How can a helical binder cover a patch of nonpolar strand surface while accommodating the charged side chains around it? That is the problem posed by this site on the DUF5666 domain-containing protein from an unclassified Anaeromyxobacter, where methionine, valine and alanine lie among arginines, a lysine and acidic loops.

Target sequence: MKRTRTLTLLATLLTAPAAAAHEQGGRAMGVVESVTAQQLVVKTADGHSVAFTVTPETRFFRGEKPARREDVQVGQRAVIRGTHVGERLRADTVKLGAEKAPR

The starting design is a 75-residue minibinder: SALRREIRQFDRRLFGSLDELMREFAELRASGGSRRRKRRRRRELNRRYQEAFDDADRFIERVERKRAALAAAAQ

The predicted pose of the binder on its target:
């Protein structure tokens, strides 16, 4: 039994709107938990993980300046707006907080 | 520009609120208070979380309108 927790989190996000109250309306804010070319996962303020599909239309910003997916790092604050596309959340806009600071 | 300054200021407030909420949720999880009191506090924090999103959505819409108006004026 490997990746059971990961699968449970994904199922929770797809099947439990109340458990994902902080993604209501396809929105989430918190800390970046993981990021790949196709997916961005944010741990919300109350500790829930919300997964977004990253697409070529996804826009990234830091402050007033555009950013790129490659600028996203685990541990950064992020505010994400998305759209439900079927059972998935697609990331539309990703606002990144301050750059990762060693201290 | 004035619009860029407004965006920077809003971002600072938004992420400051997020930091506060994360701190308060962590403190709530660690607290030893009654379940009823903790549940009531959690509802309050969740309300503030959703309000921050609503404020952010309204701000984004306002920025989009200003950007479009500036683009049209510059034609």
């Amino acid at each position: 039994m490997k990746r059971t927790r990961t699968l449970t989190l994904l199922a929770t996000l797809l099947t439990a709107p109340a458990a994902a109250a902080h993604e209501q309306g396809g929105r989430a804010m918190g800390v970046v938990e993981s990021v790949t070319a196709q997916q961005l996962v944010v741990k919300t303020a109350d500790g829930h993980s919300v997964a977004f599909t990253v697409t070529p239309e996804t826009r990234f910003f830091r402050g007033e300046k555009p950013a790129r997916r490659e600028d996203v790092q685990v541990g950064q604050r992020a505010v994400i707006r998305g759209t439900h596309v079927g059972e998935r959340l697609r990331a539309d806009t990703v606002k990144l907080g301050a750059e990762k600071a060693p201290r | 520009s004035a619009l860029r300054r407004e965006i920077r200021q809003f971002d600072r407030r938004l992420f400051g609120s997020l930091d506060e909420l994360m701190r308060e949720f962590a403190e709530l999880r660690a607290s030893g208070g009654s379940r009823r009191r903790k549940r009531r506090r959690r509802r309050e924090l969740n309300r503030r979380y959703q309000e921050a999103f609503d404020d952010a959505d309204r701000f984004i819409e306002r920025v989009e309108r200003k950007r479009a108006a500036l683009a049209a004026a510059a034609q």

All structures and binding effects described here are inferred by computation, and none has been measured. The binder meets the target with two helices. Each variant is made from, and compared with, the best design so far, called the working design.

## Variant 1: M22I and N46M

What follows from pairing M22I in helix 1 with N46M in helix 2?

Result: Predicted affinity rises, and both mutations enter the working design. I22 keeps methionine's contact with target A45 but gives up V31 and R77. M46 rests against target D46, which asparagine only grazed, and binder R42 gains a salt bridge to the same aspartate. Better engagement of that loop may explain the gain, though neither mutation is tested alone.

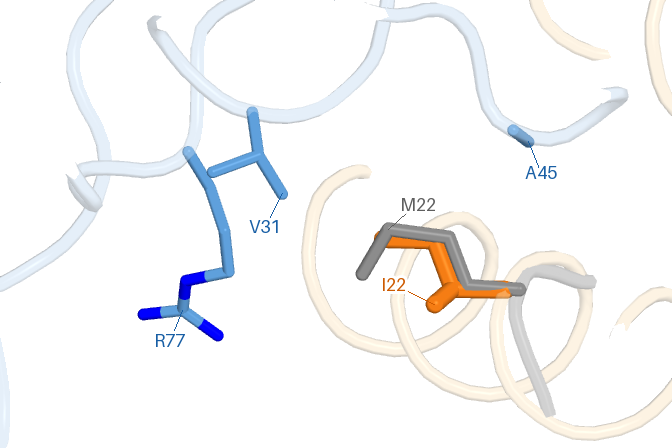
M22I is shown beside target V31, A45 and R77, with the old side chain gray, the new one orange and target residues blue. Each close-up shows one of several predicted models, with close polar atoms joined by dashes; the text follows the consensus of the predictions, so the two can differ.

## Variant 2: R8Y and Q50L

How does the design respond to R8Y in helix 1 together with Q50L in helix 2?

Result: The modelled interaction gets weaker, so the pair is dropped. Binder R8 loses its salt bridge to target E64, and Q50 its hydrogen bond to target Q24. Neither replacement finds a lasting partner. Binder R4 picks up a bridge to E64, apparently without making up the loss, which cannot be assigned to either mutation.

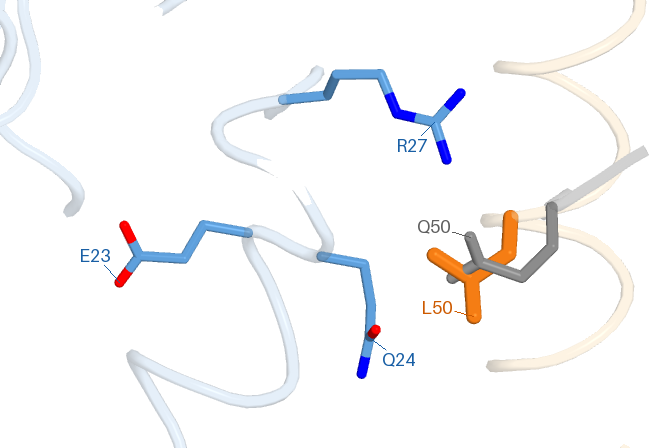
Q50L is shown with target E23, Q24 and R27.

## Variant 3: F15M

What does F15M, an exchange of nonpolar side chains in helix 1, do?

Result: It is expected to reduce affinity, and F15 stays. The ring lies across target R77, A78, V79, K95, L96 and G97, whereas methionine misses A78 and L96. Binder D11 also loses its hydrogen bond to the target backbone at G63. A flexible chain probably covers this broad patch less well than a flat ring.

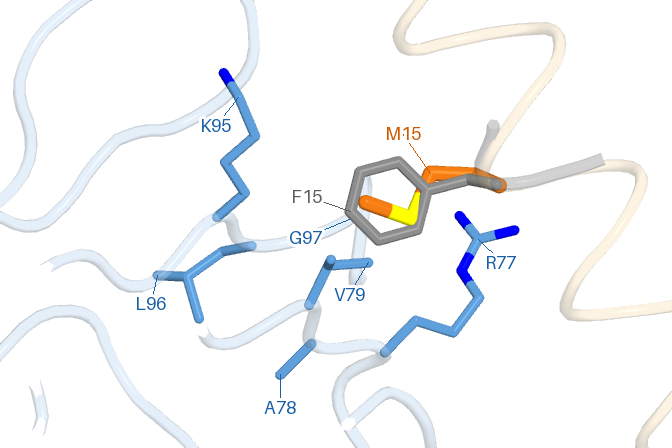
F15M is shown against target R77 to V79 and K95 to G97.

## Variant 4: D11E

D11E lengthens an acidic side chain in helix 1. What is the effect?

Result: Predicted binding is weaker, and aspartate is retained. Glutamate preserves the salt bridge to target K95 but touches G63 without hydrogen bonding to its backbone. Binder L14, F15 and D19 also lose contacts, suggesting that the extra carbon disturbs how the helix sits.

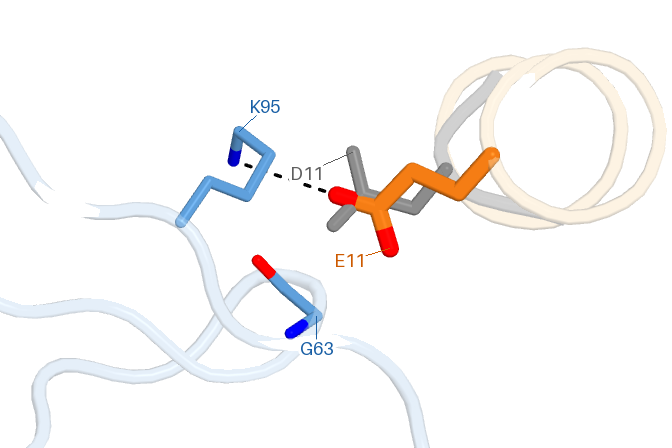
D11E appears with target G63 and K95.

## Variant 5: Q50K

What happens when Q50K adds a positive charge to helix 2?

Result: Predicted affinity is about the same, so Q50 remains. The hydrogen bond to target Q24 disappears, and lysine only brushes Q24 and R27. That bond seems to contribute little.

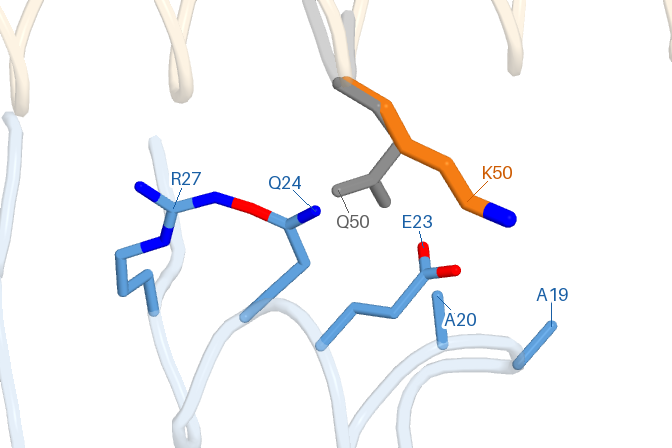
Q50K is drawn near target E23, Q24 and R27.

## Variant 6: L18F

How does the design fare with a larger side chain in helix 1, through L18F?

Result: Predicted affinity falls sharply, and leucine is kept. L18 fits against target M29, G30 and R77. Phenylalanine keeps M29 but trades the others for V79, while binder F15 loses touch with target K95. The space over the glycine may be too tight for a ring.

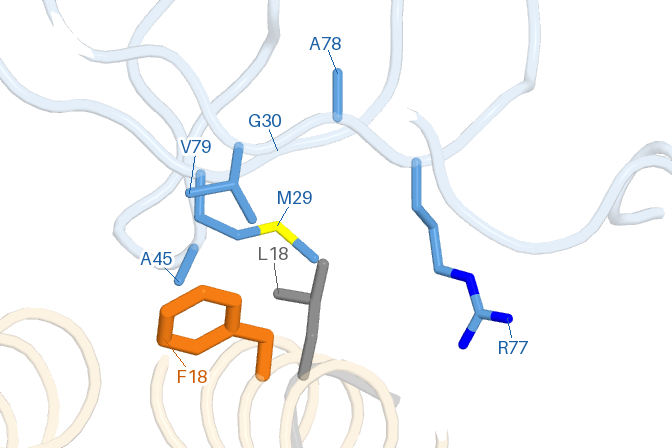
L18F is shown among target M29, G30, R77 and V79.

## Variant 7: Q50H

What comes of placing a polar ring in helix 2 with Q50H?

Result: The modelled interaction is essentially unchanged, and the mutation is not adopted. Histidine skims target E23 and R27 in place of the hydrogen bond to Q24, again suggesting that the bond is dispensable.

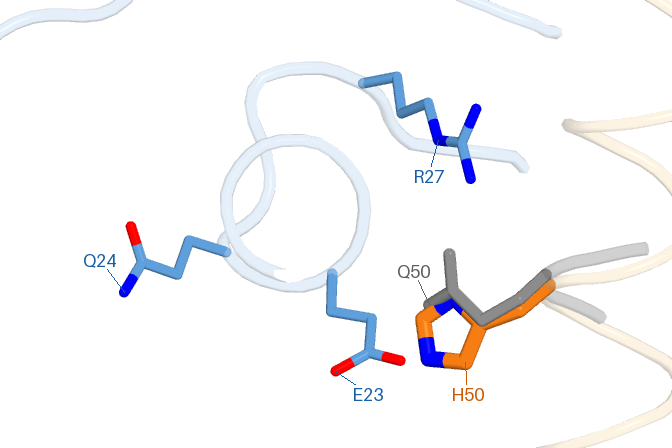
Q50H appears beside target E23, Q24 and R27.

## Variant 8: L14W

L14W puts tryptophan on helix 1. What follows?

Result: It is predicted to weaken binding greatly, so L14 stays. Leucine contacts target V79, and tryptophan reaches M29 and A78 as well. However, binder F15 loses target V79 and K95, and binder D11 loses its backbone hydrogen bond. The bulky indole probably displaces its neighbours, at a cost that new contacts from binder A56 and I60 do not repay.

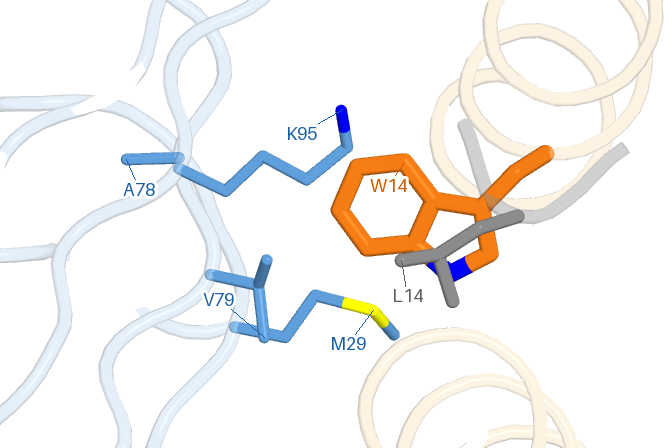
L14W is drawn with target M29, A78, V79 and K95.

## Variant 9: I60D

What is the effect of I60D, which makes a nonpolar position in helix 2 acidic?

Result: Predicted binding is stronger, and D60 joins the working design. Isoleucine has no stable partner here, whereas aspartate forms salt bridges with target R81 and K95. Matching these positive charges plausibly outweighs the loss of binder D11's own bridge to K95.

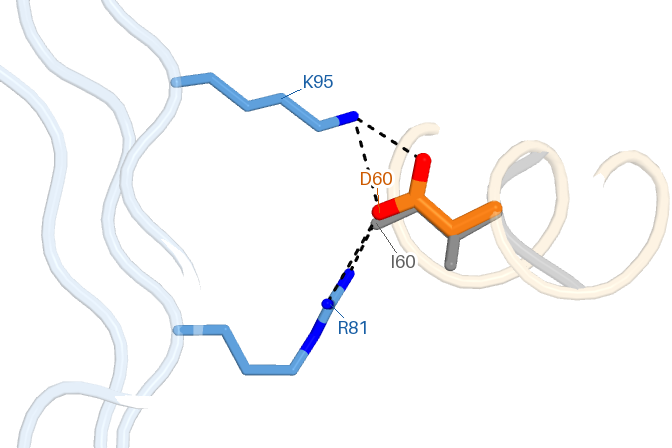
I60D is shown with target R81 and K95.

## Variant 10: R4K

What does R4K, near the start of helix 1, change?

Result: Predicted affinity holds level, and R4 is retained. Both side chains are long and positive, and both lean on target E64, so arginine's guanidinium group appears unnecessary here.

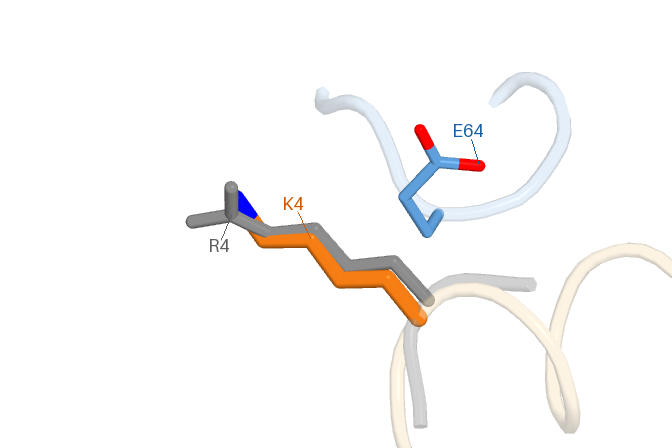
R4K appears next to target E64.

## Variant 11: F25T

How does F25T, which puts a small polar residue in helix 1, affect the design?

Result: The modelled interaction weakens, so F25 stays. Its ring covers target A45 and D46, which threonine scarcely reaches, and the salt bridge from binder R42 to D46 is lost too. The ring may help hold this loop against the binder.

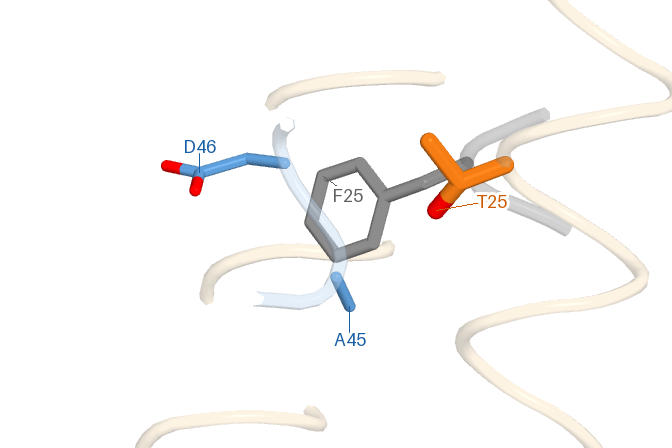
F25T is shown beside target A45 and D46.

## Variant 12: F53A

What happens when F53A removes a ring from helix 2?

Result: The mutation is expected to enhance affinity and is carried forward. Alanine gives up target A28 but still contacts R27 and M29, and binder Q50 gains a hydrogen bond to R27. One possible reading is that the rigid ring crowds this strand, and its removal lets the helix settle better.

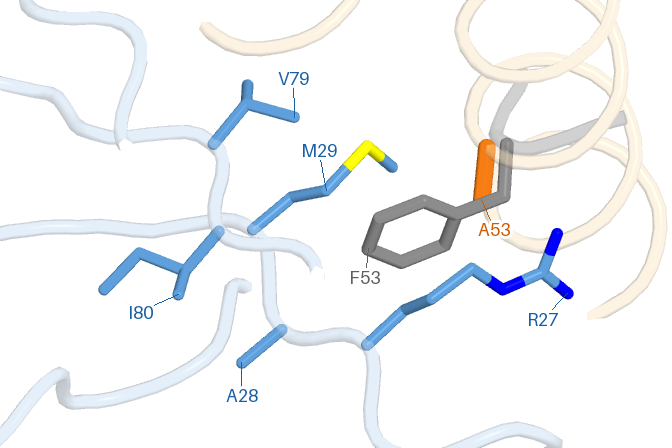
F53A is drawn with target R27, A28, M29 and V79.

## Variant 13: Q50H and A53Q

What do Q50H and A53Q do together in helix 2?

Result: Predicted binding is much the same, and neither is kept. H50 loses glutamine's hydrogen bond to target R27, while Q53 contacts target R27 and M29 just as alanine does. Position 53 therefore seems able to accept a longer, flexible side chain, at least in this pairing.

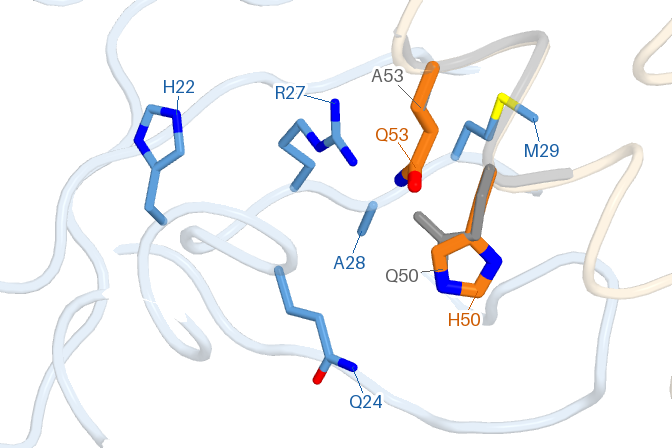
A53Q and Q50H are shown near target Q24, R27, A28 and M29.

## Variant 14: I22M and D60I

I22M and D60I restore a starting residue in each helix. How does this variant compare?

Result: Predicted affinity hardly moves, so I22 and D60 remain. M22 regains target V31 and R77. I60 replaces aspartate's salt bridges with packing against target R81, T93 and K95, while binder E61 bridges to R81 and binder D11 recovers its bonds to K95 and G63. These exchanges may offset one another, but the separate effects of the mutations are unresolved.

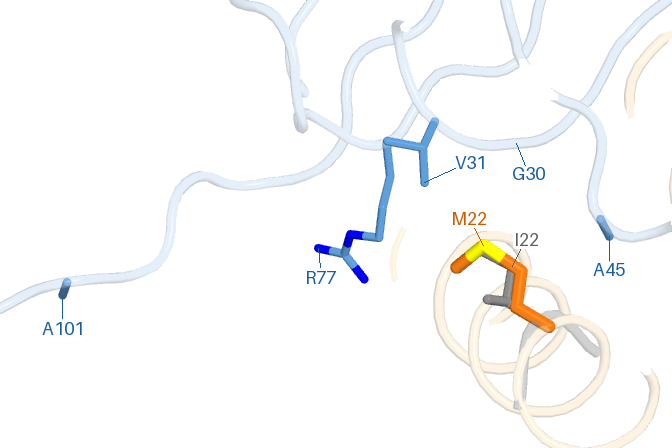
I22M appears with target V31, A45 and R77.

## Variant 15: Q50S

What results from shortening a polar side chain in helix 2 with Q50S?

Result: No appreciable change in affinity is predicted, and Q50 stays. Serine hydrogen bonds to target Q24 where glutamine bonds to R27, and the two arrangements seem roughly equivalent.

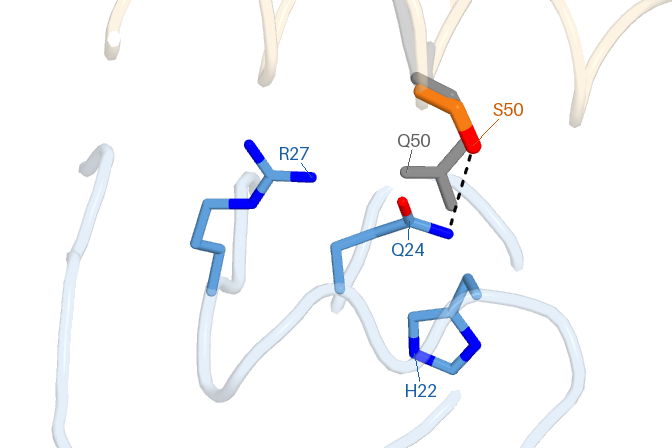
Q50S is drawn beside target H22, Q24 and R27.

## Variant 16: R4K

How does R4K in helix 1 behave now that the working design carries A53?

Result: The modelled interaction is again about as strong, and arginine is kept. Lysine preserves the contact with target E64, as it does in the earlier background.

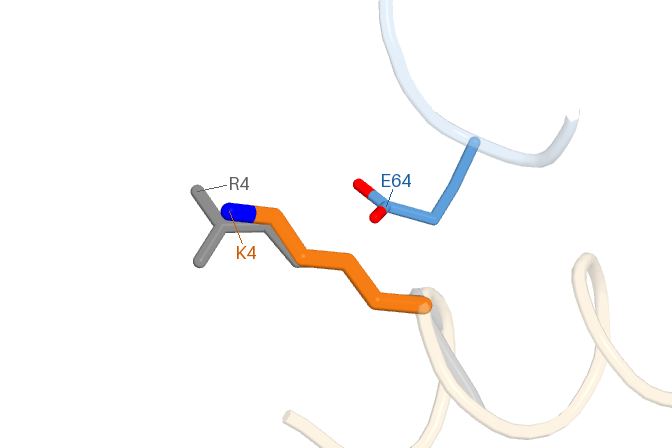
R4K is shown with target E64.

## Variant 17: F15G

What follows when F15G removes a side chain from helix 1?

Result: Predicted affinity falls, and the mutation is discarded. Of the broad patch beneath the ring, glycine retains only a faint contact with target R77. Other contacts rearrange, including new salt bridges from binder D11 to target K95 and binder D60 to target R27. They apparently cannot replace the lost packing, and glycine may also destabilize the helix.

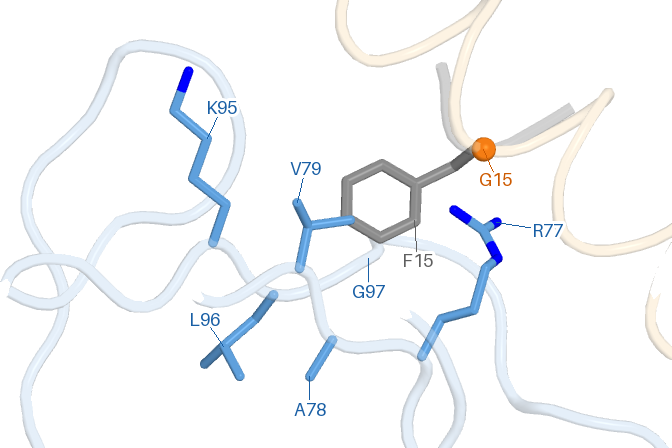
F15G is shown against target R77 to V79 and K95 to G97.

## The final design

The best design overall carries M22I, N46M, F53A and I60D. Its predicted binding is much stronger than that of the starting design, and its interface is modelled with confidence.

Final sequence: SALRREIRQFDRRLFGSLDELIREFAELRASGGSRRRKRRRRRELMRRYQEAADDADRFDERVERKRAALAAAAQ

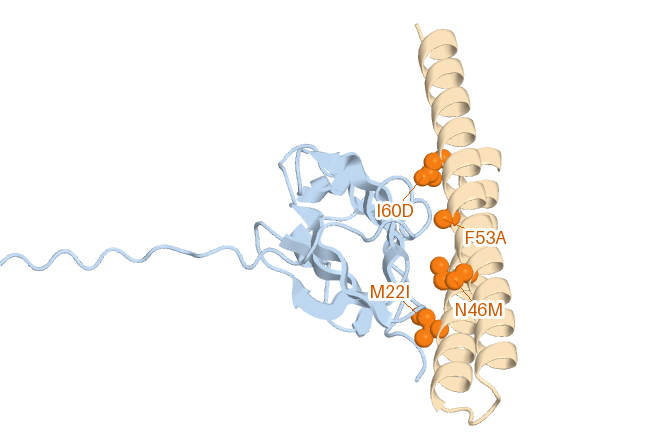
The final complex has the target in pale blue and the binder in pale orange, with M22I, N46M, F53A and I60D as orange spheres.

## What this target wants

The predictions favor a closely fitted nonpolar face on helix 1: leucine at 14 against target V79, leucine at 18 over M29 and G30, and phenylalanine at 15 across the strands bearing V79 and K95. At the target's A45 and D46 loop, they favor binder F25, accompanied by the I22 and M46 pair and a salt bridge from R42.

Around this core, binder D19, D54, D57 and D60 meet the target's positive R77, R27, R81 and K95, although isoleucine at 60 does about as well when paired with M22. Aspartate is preferred to glutamate at binder position 11, and alanine to phenylalanine at 53. Position 4 accepts lysine, and position 50 accepts several polar residues.

The predictions argue most strongly against aromatic bulk at binder positions 14 and 18. They also disfavor removing the rings at 15 and 25, or replacing R8 and Q50 together with tyrosine and leucine.